The starting design is a 63-residue helical minibinder that lays its second and third helices against the target, serine/threonine-specific protein phosphatase 1 from Enterobacterales.

Target sequence: MDKPIPMTPIIYQRIDGAEYRHIYVVGDLHGCLSMLEEQLARVRFDAASDLLLSVGDLADRGPDCIGCLALIDEPWFICARGNHEQMAIDALNETNIERWLRNGGEWFYALEGEREVEARRLIHKTNQLPHVIEISTSQGIVVVAHADYTSDHYEFGKPLDGYQVIWNRDRVNNALAGRYQEISGAKAFYFGHTPVEHPQVFANQHYIDTGAVFGGYLTLQQIQ

Starting binder sequence: VLLEILLELVKFLYYNIKKGNFDFFSSREFYKLLYKFLPDLSFKEQVEFYDEQEKIFDEFEKK

Structure prediction before any mutation:
Amino acid sequence: MDKPIPMTPIIYQRIDGAEYRHIYVVGDLHGCLSMLEEQLARVRFDAASDLLLSVGDLADRGPDCIGCLALIDEPWFICARGNHEQMAIDALNETNIERWLRNGGEWFYALEGEREVEARRLIHKTNQLPHVIEISTSQGIVVVAHADYTSDHYEFGKPLDGYQVIWNRDRVNNALAGRYQEISGAKAFYFGHTPVEHPQVFANQHYIDTGAVFGGYLTLQQIQ
Amino acid sequence: VLLEILLELVKFLYYNIKKGNFDFFSSREFYKLLYKFLPDLSFKEQVEFYDEQEKIFDEFEKK
């Protein structure tokens, strides 16, 4: 094996939560738009005053991938980049298409006409998504990332390996085995990526991918 | 039993890709067919399928 690939630079986004009435965080969507619509209706989400944060993985496997991707056009929706967004970006650049196919990317290659054009536009736009979202809330600083924040000390703008932020399962696997600790520098962290049957909380890390696309359910949690 | 069948089909796919019997776009159609059966698996079995698929892929990449 050659030397490790250099760290992939990551994008941070900072949000002032005081601008919003209620703030919610949602787990992996994987095309489950109807389930999201049900959850937003349940909490009486108001697109004019409330904010929805997503841990990423908007498409692949589920029934409405374009519909979930289109959420990135909405001003009330802010999304962390997931590994499925990165696989789609790479595949459109003709890199590692097979990885995307074995992870549920085949829906894209069935598209024709205007649907293909729209899907390409949306996937291209996901290349601007942050790896790490910081939001100040009434209860403190909350951080959202797809898989993990690969440090035990949070700092806005800290360089990390972007591949690990969207793929890593070491923290959650250690936590499931009883080995976990706080990540200092923020009140709470919200992650998806690793499916769990019910939301898990280990110190200040919340794992909220409850397997919506796999016959589980979609977790929507209020953080403000 | 369905999970085991699907994983054997994945091994069949990767073996034939390695031998040059399938091109990349033929594998796309194979995945479409394979994934029509995934919803018949339970939650835990679907998660296990993707975990095991990656292990199978890693084994074939070593060769």

On binder helix 2, Phe24, Arg28, Tyr31 and Tyr35 cover the target stretch from Ile97 to Tyr109. On helix 3, binder Phe43, Gln46, Val47 and Tyr50 gather around target Phe214, with Tyr50 also hydrogen-bonding to target Arg61. Further along, binder Asp51 pairs with target Arg169, while binder Gln53, Glu54 and Phe57 meet target Arg102.

All structures and effects described here come from computation, not from experiment. Each mutant is made by replacing binder residues in the incumbent, the best design so far, and is compared with it.

What happens when helix 3 receives both p.Gln53Glu and p.Glu54Thr?

Result: The mutant greatly underperforms in silico. In the incumbent, Gln53 hydrogen-bonds to the backbone of target Arg102 and Glu54 forms a salt bridge with its side chain. The mutant cannot be placed reliably on the target, so its contacts are unknown, and neither replacement can be blamed alone.

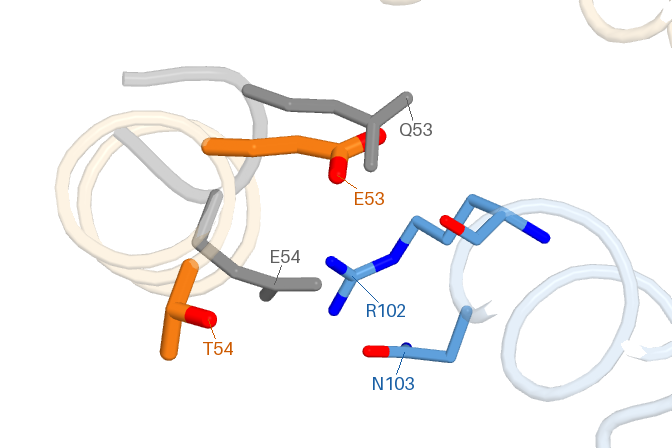
The site of p.Gln53Glu and p.Glu54Thr, with old side chains in gray, new ones in orange, and target Arg102 and Asn103 in blue. In every panel, a dashed line is a polar contact in that particular model; the text follows the consensus of the predictions, so the two can differ.

How does p.Tyr50Val, in the middle of helix 3, fare?

Result: It is predicted to be damaging. Valine still touches target Arg61 and Phe214 but lacks the hydroxyl needed to hydrogen-bond to Arg61. That loss is a plausible cause, although contacts also shift elsewhere.

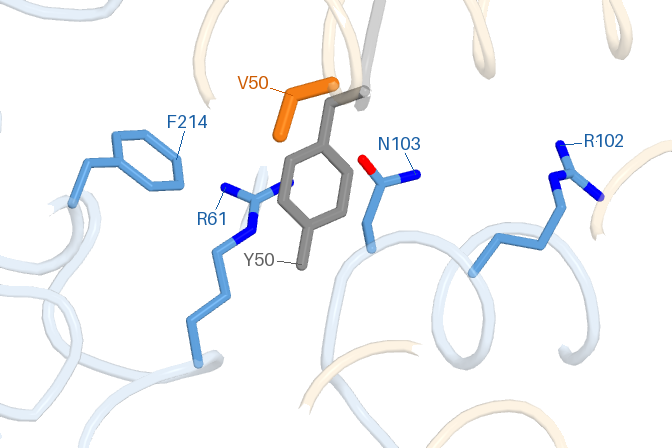
The replacement p.Tyr50Val beside target Arg61, Arg102 and Phe214.

What follows from combining p.Phe43Ala and p.Lys44Thr at the start of helix 3?

Result: The pair is predicted to be severely damaging. Phe43 spreads its ring over target Val196, Glu197, Thr210, Gly211, Phe214 and Gly216, whereas alanine reaches only Phe214. Binder Gln46 also loses its hydrogen bond to the target backbone. Neither residue at position 44 makes a lasting contact, so the missing ring is the likelier cause, though it is not tested alone.

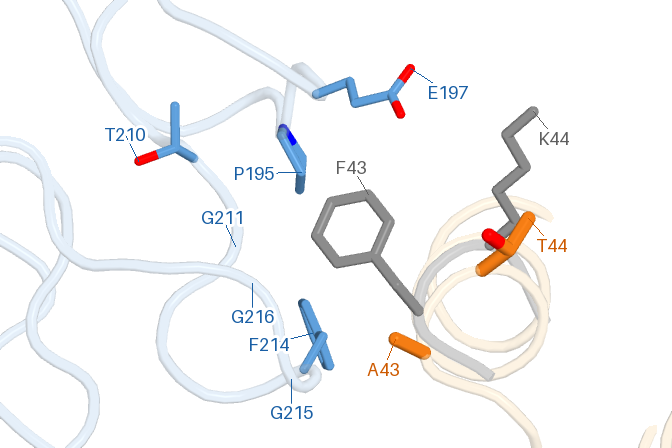
The replacements p.Phe43Ala and p.Lys44Thr near target Glu197, Thr210 and Phe214.

How do p.Ser42Thr, in the loop before helix 3, and p.Tyr50Phe perform together?

Result: They underperform in silico. Position 42 stays off the target. Phenylalanine preserves the packing against target Arg61 and Phe214 but drops the hydrogen bond, and binder Asp51 loses its salt bridge to target Arg169. This again suggests a role for the hydroxyl, though the loop replacement may contribute.

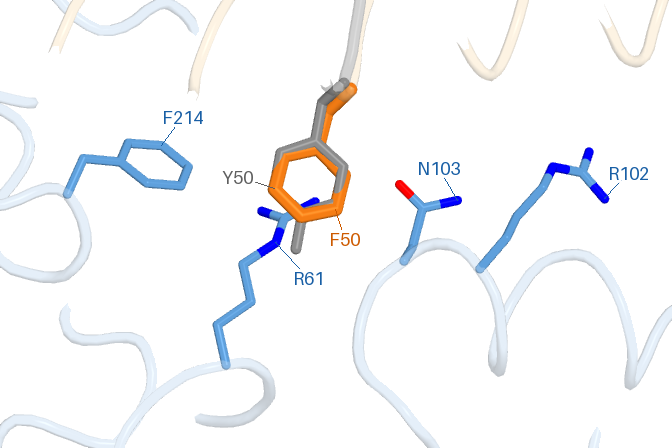
A view of p.Tyr50Phe with target Arg61, Arg102 and Phe214.

What is the effect of p.Lys32Ala in helix 2?

Result: This mutant outperforms the incumbent in silico and takes its place. Lysine only grazes target Glu106, whereas alanine rests against it. A small, helix-favoring residue may fit better than a long, flexible one that forms no salt bridge here, but the contacts explain little more.

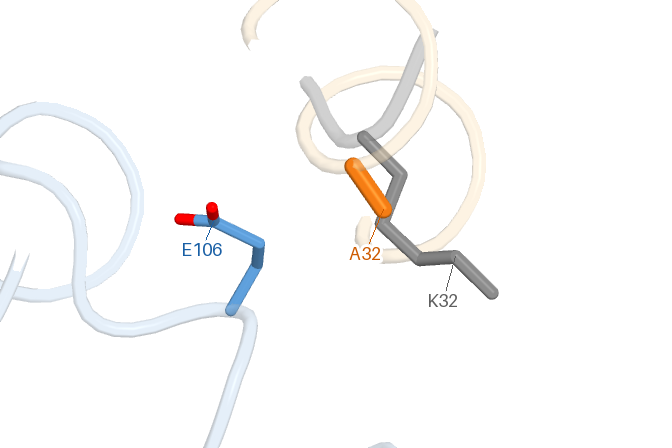
The replacement p.Lys32Ala next to target Glu106.

With Ala32 carried forward, what do p.Arg28Lys in helix 2 and p.Glu54Lys in helix 3 do?

Result: Together they are predicted to be highly damaging. In the incumbent, Arg28 lies against target Leu101 and Tyr109, and Glu54 pairs with target Arg102. No trustworthy arrangement emerges for the mutant. Reversing a charge beside that arginine is suspect, but this pair cannot separate the two effects.

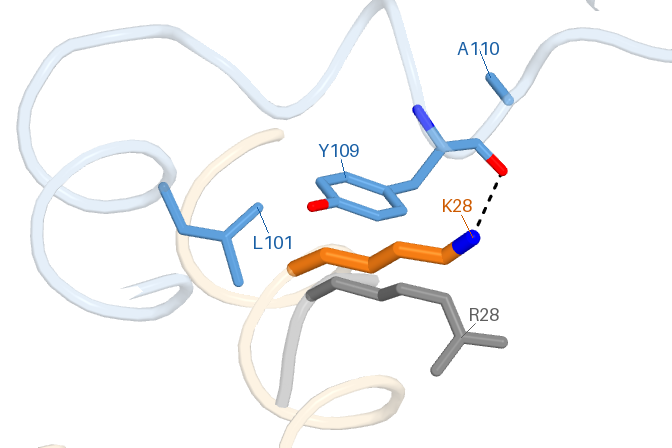
A view of p.Arg28Lys with target Leu101, Tyr109 and Ala110.

What does p.Glu54Lys do on its own?

Result: It underperforms by a wide margin in silico. Glutamate both touches target Arg102 and forms a salt bridge with it, while lysine holds no stable contact. This replacement alone is enough for a large setback, probably because it removes a complementary charge.

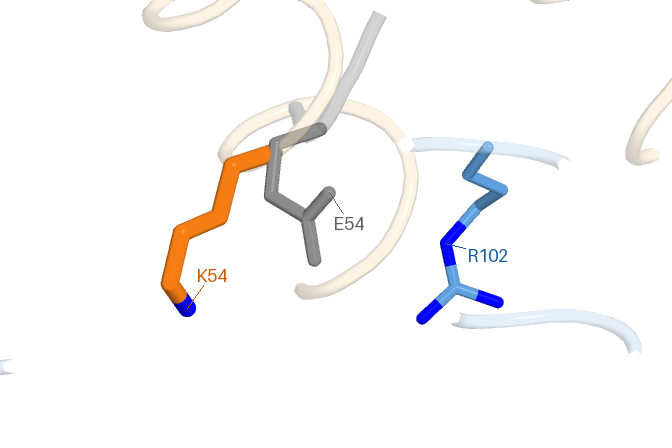
The replacement p.Glu54Lys beside target Arg102.

How does p.Glu54Arg compare with the incumbent?

Result: Arginine is predicted to be damaging. It likewise gives up the packing and salt bridge with target Arg102, and binder Phe43 loses touch with target Thr210. Both positive residues point to a preference for an acid here; the contacts do not explain why arginine costs less than lysine.

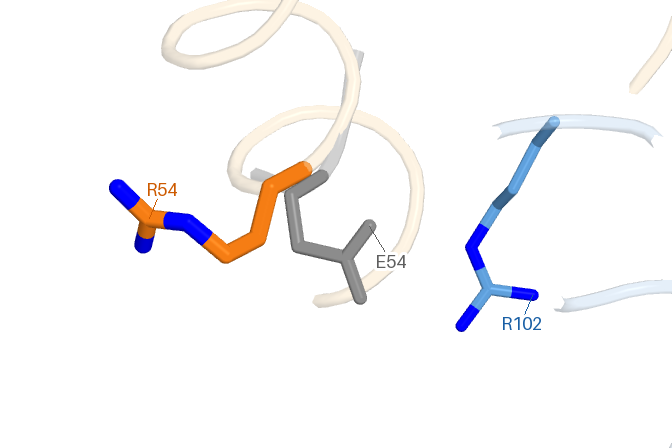
The replacement p.Glu54Arg beside target Arg102.

What comes of p.Tyr14Asn in helix 1 together with p.Phe24Asn in helix 2?

Result: The mutant underperforms in silico. Position 14 only brushes target Arg102 before and after. Phe24 leans on target Glu98 in the incumbent, and asparagine loses that contact. Trading aromatic rings for small polar groups may cost surface coverage or helix stability, but the share of each replacement is unknown.

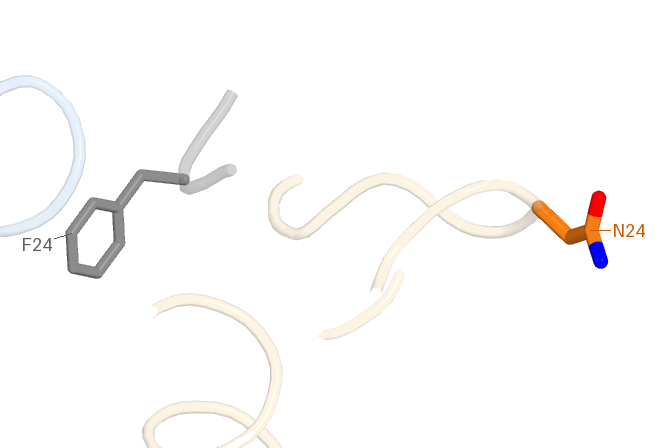
The site of p.Phe24Asn, with the old binder laid onto the new pose and no target residue near enough to draw.

What does p.Asp51Asn in helix 3 bring?

Result: It is predicted to be tolerated, with no clear change, and is not kept. In the incumbent, Asp51 only skims target Arg169, and asparagine makes no lasting contact. The negative charge therefore seems to contribute little.

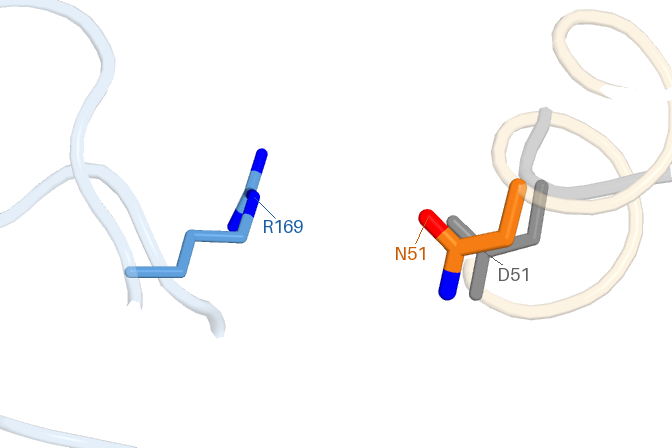
A view of p.Asp51Asn with target Arg169.

How does the binder respond to p.Ala32Leu in helix 2 plus p.Gln46Lys in helix 3?

Result: It underperforms badly in silico. Ala32 sits against target Glu106, while Gln46 touches target Phe214 and hydrogen-bonds to its backbone. The mutant's placement is too uncertain to read. Crowding at position 32 and loss of the glutamine amide are both possible causes.

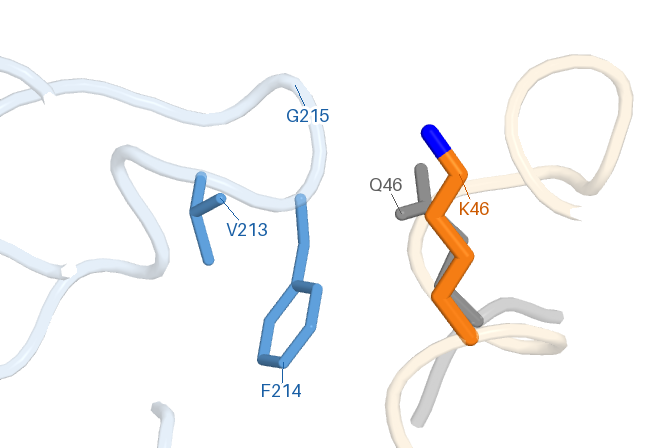
The replacement p.Gln46Lys near target Val213, Phe214 and Gly215.

What if p.Tyr31Ser in helix 2 accompanies p.Phe43Trp in helix 3?

Result: The combination is predicted to be very damaging. Serine loses the tyrosine's contacts with target Leu101 and Arg102. Tryptophan still reaches target Pro195, Glu197 and Phe214 and adds Val196, but leaves Thr210, Gly211 and Gly216, perhaps because it is too bulky to settle there. The hydrogen bond from binder Tyr50 to target Arg61 also disappears. Either replacement could be responsible.

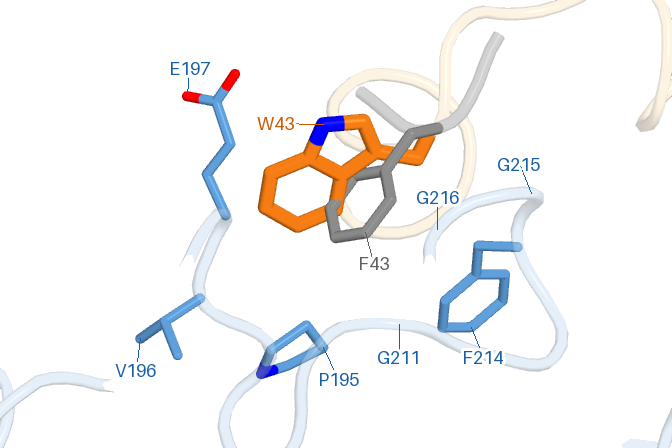
A view of p.Phe43Trp with target Pro195, Val196, Glu197 and Phe214.

How do p.Tyr31Arg and, late in helix 3, p.Phe57Met fare as a pair?

Result: In silico, the pair underperforms. Arg31 forms a salt bridge with target Glu106 but abandons target Leu101 and Arg102. Met57 keeps the phenylalanine's contact with target Arg102 and loses that with Glu98. New polar interactions, here and elsewhere, apparently do not repay the lost packing.

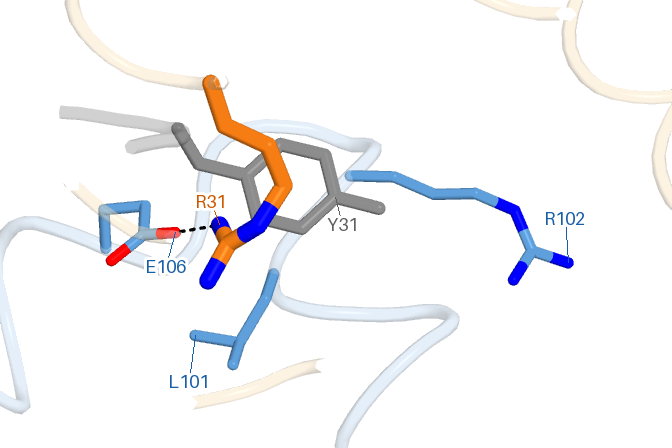
The replacement p.Tyr31Arg among target Leu101, Arg102 and Glu106.

What is the outcome of p.Tyr50Met?

Result: Methionine is predicted to be strongly damaging. It still lies against target Arg61 and Phe214 but, like valine and phenylalanine, loses the hydrogen bond to Arg61. The shared loss supports a role for the tyrosine hydroxyl, without explaining why methionine suffers so much.

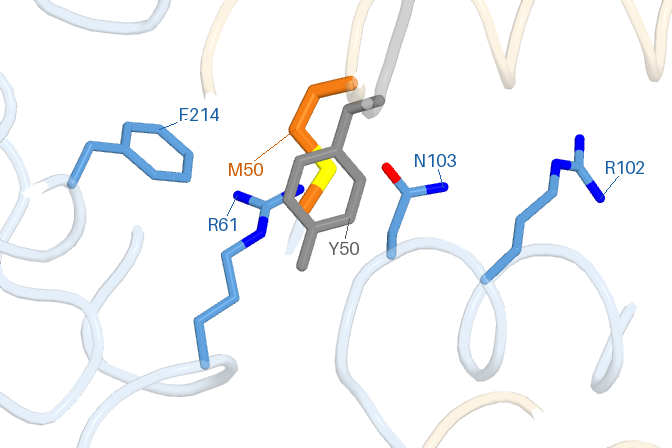
A view of p.Tyr50Met with target Arg61, Arg102 and Phe214.

How does p.Phe25Leu, early in helix 2, perform?

Result: It runs about level with the incumbent in silico and is not adopted. Phe25 touches target Tyr109 and leucine does not, while binder Tyr31 gains a contact with target Glu98. The ring at position 25 appears dispensable.

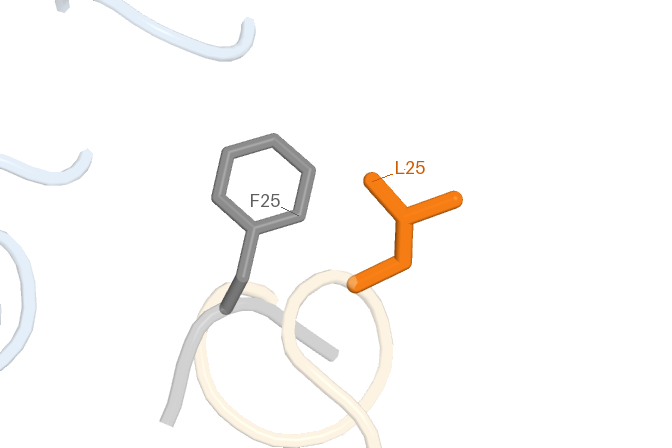
The site of p.Phe25Leu, with the old binder laid onto the new pose and no target residue near enough to draw.

What happens with p.Tyr31Asp?

Result: The mutant underperforms sharply in silico. Aspartate exchanges the ring's packing against target Leu101 and Arg102 for a salt bridge to Arg102. Meanwhile, binder Glu54 loses its own bridge to that arginine, and binder Phe57 loses contact with it. The new acid may draw Arg102 away from its partners on helix 3.

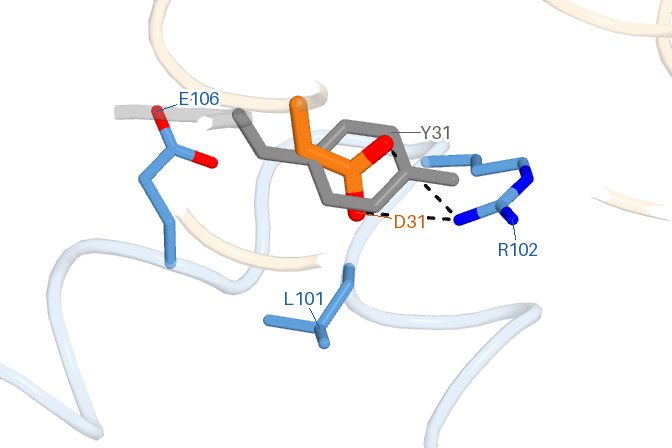
The replacement p.Tyr31Asp among target Leu101, Arg102 and Glu106.

What do p.Phe43Asn and p.Gln53Phe do together in helix 3?

Result: They are predicted to be severely damaging. The replacements remove the ring that covers the target surface around Phe214 and the amide that bonds to the backbone of target Arg102. Either loss could matter, but there is no dependable model of the mutant complex to inspect.

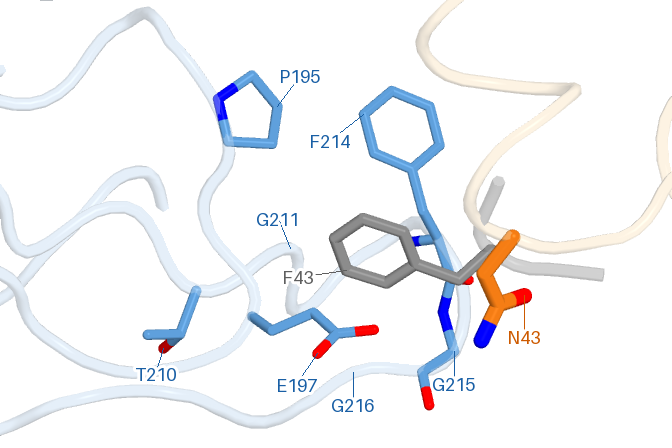
A view of p.Phe43Asn with target Pro195, Glu197, Thr210 and Phe214.

What follows from p.Leu9Met in helix 1 with p.Arg28Ile in helix 2?

Result: The mutant greatly outperforms the incumbent in silico, and both replacements are kept. Position 9 has no persistent target contact in either form. Ile28 meets target Leu101 and Tyr109 as arginine does, and binder Tyr14 now settles against target Arg102. A compact nonpolar side chain plausibly suits the leucine and tyrosine better than a charged one, but Met9 could also act through the binder's fold, so the credit belongs to the pair.

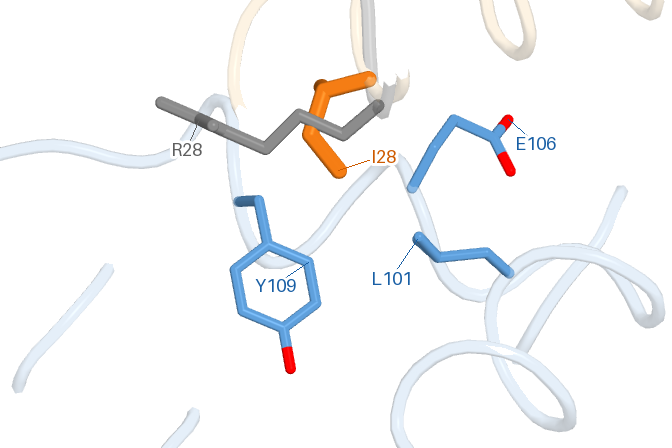
The replacement p.Arg28Ile beside target Leu101, Glu106 and Tyr109.

The best design overall carries p.Leu9Met, p.Arg28Ile and p.Lys32Ala. It far outperforms the starting design in silico, and its interface is predicted with confidence.

Final binder sequence: VLLEILLEMVKFLYYNIKKGNFDFFSSIEFYALLYKFLPDLSFKEQVEFYDEQEKIFDEFEKK

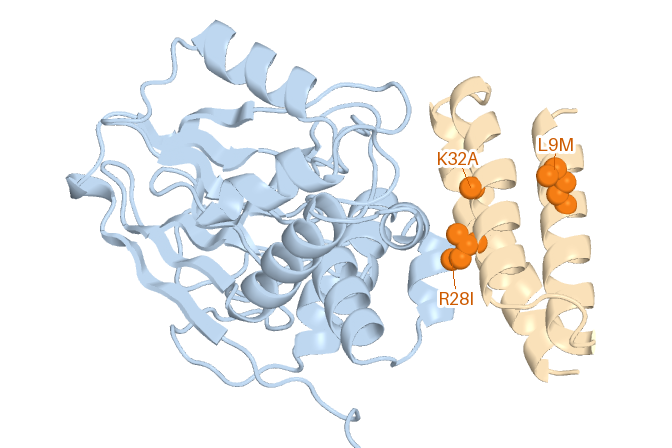
The whole final complex, with the target in pale blue, the binder in pale orange, and side chains that differ from the start as orange spheres.

The predictions favor a binder that covers the target surfaces around both Phe214 and Arg102. Near target Phe214, they favor phenylalanine at binder position 43, glutamine at 46 for a backbone hydrogen bond, and tyrosine at 50, whose hydroxyl reaches target Arg61. Around target Arg102, they favor glutamate at binder position 54 and tyrosine at 31, supported by binder Tyr35, Gln53 and Phe57. On helix 2, they also favor alanine at 32 and, together with Met9, isoleucine at 28 facing target Leu101 and Tyr109. The evidence for positions 28, 43, 46, 53 and 57 comes only from paired replacements, and Tyr35 is never varied.

The predictions disfavor a positive charge at binder position 54, loss of the hydroxyl at 50, an acid at 31 and, less certainly, a smaller or bulkier residue at 43. Binder positions 25 and 51 accept conservative replacements, but new salt bridges bought at the expense of the ring at 31 are not predicted to pay off.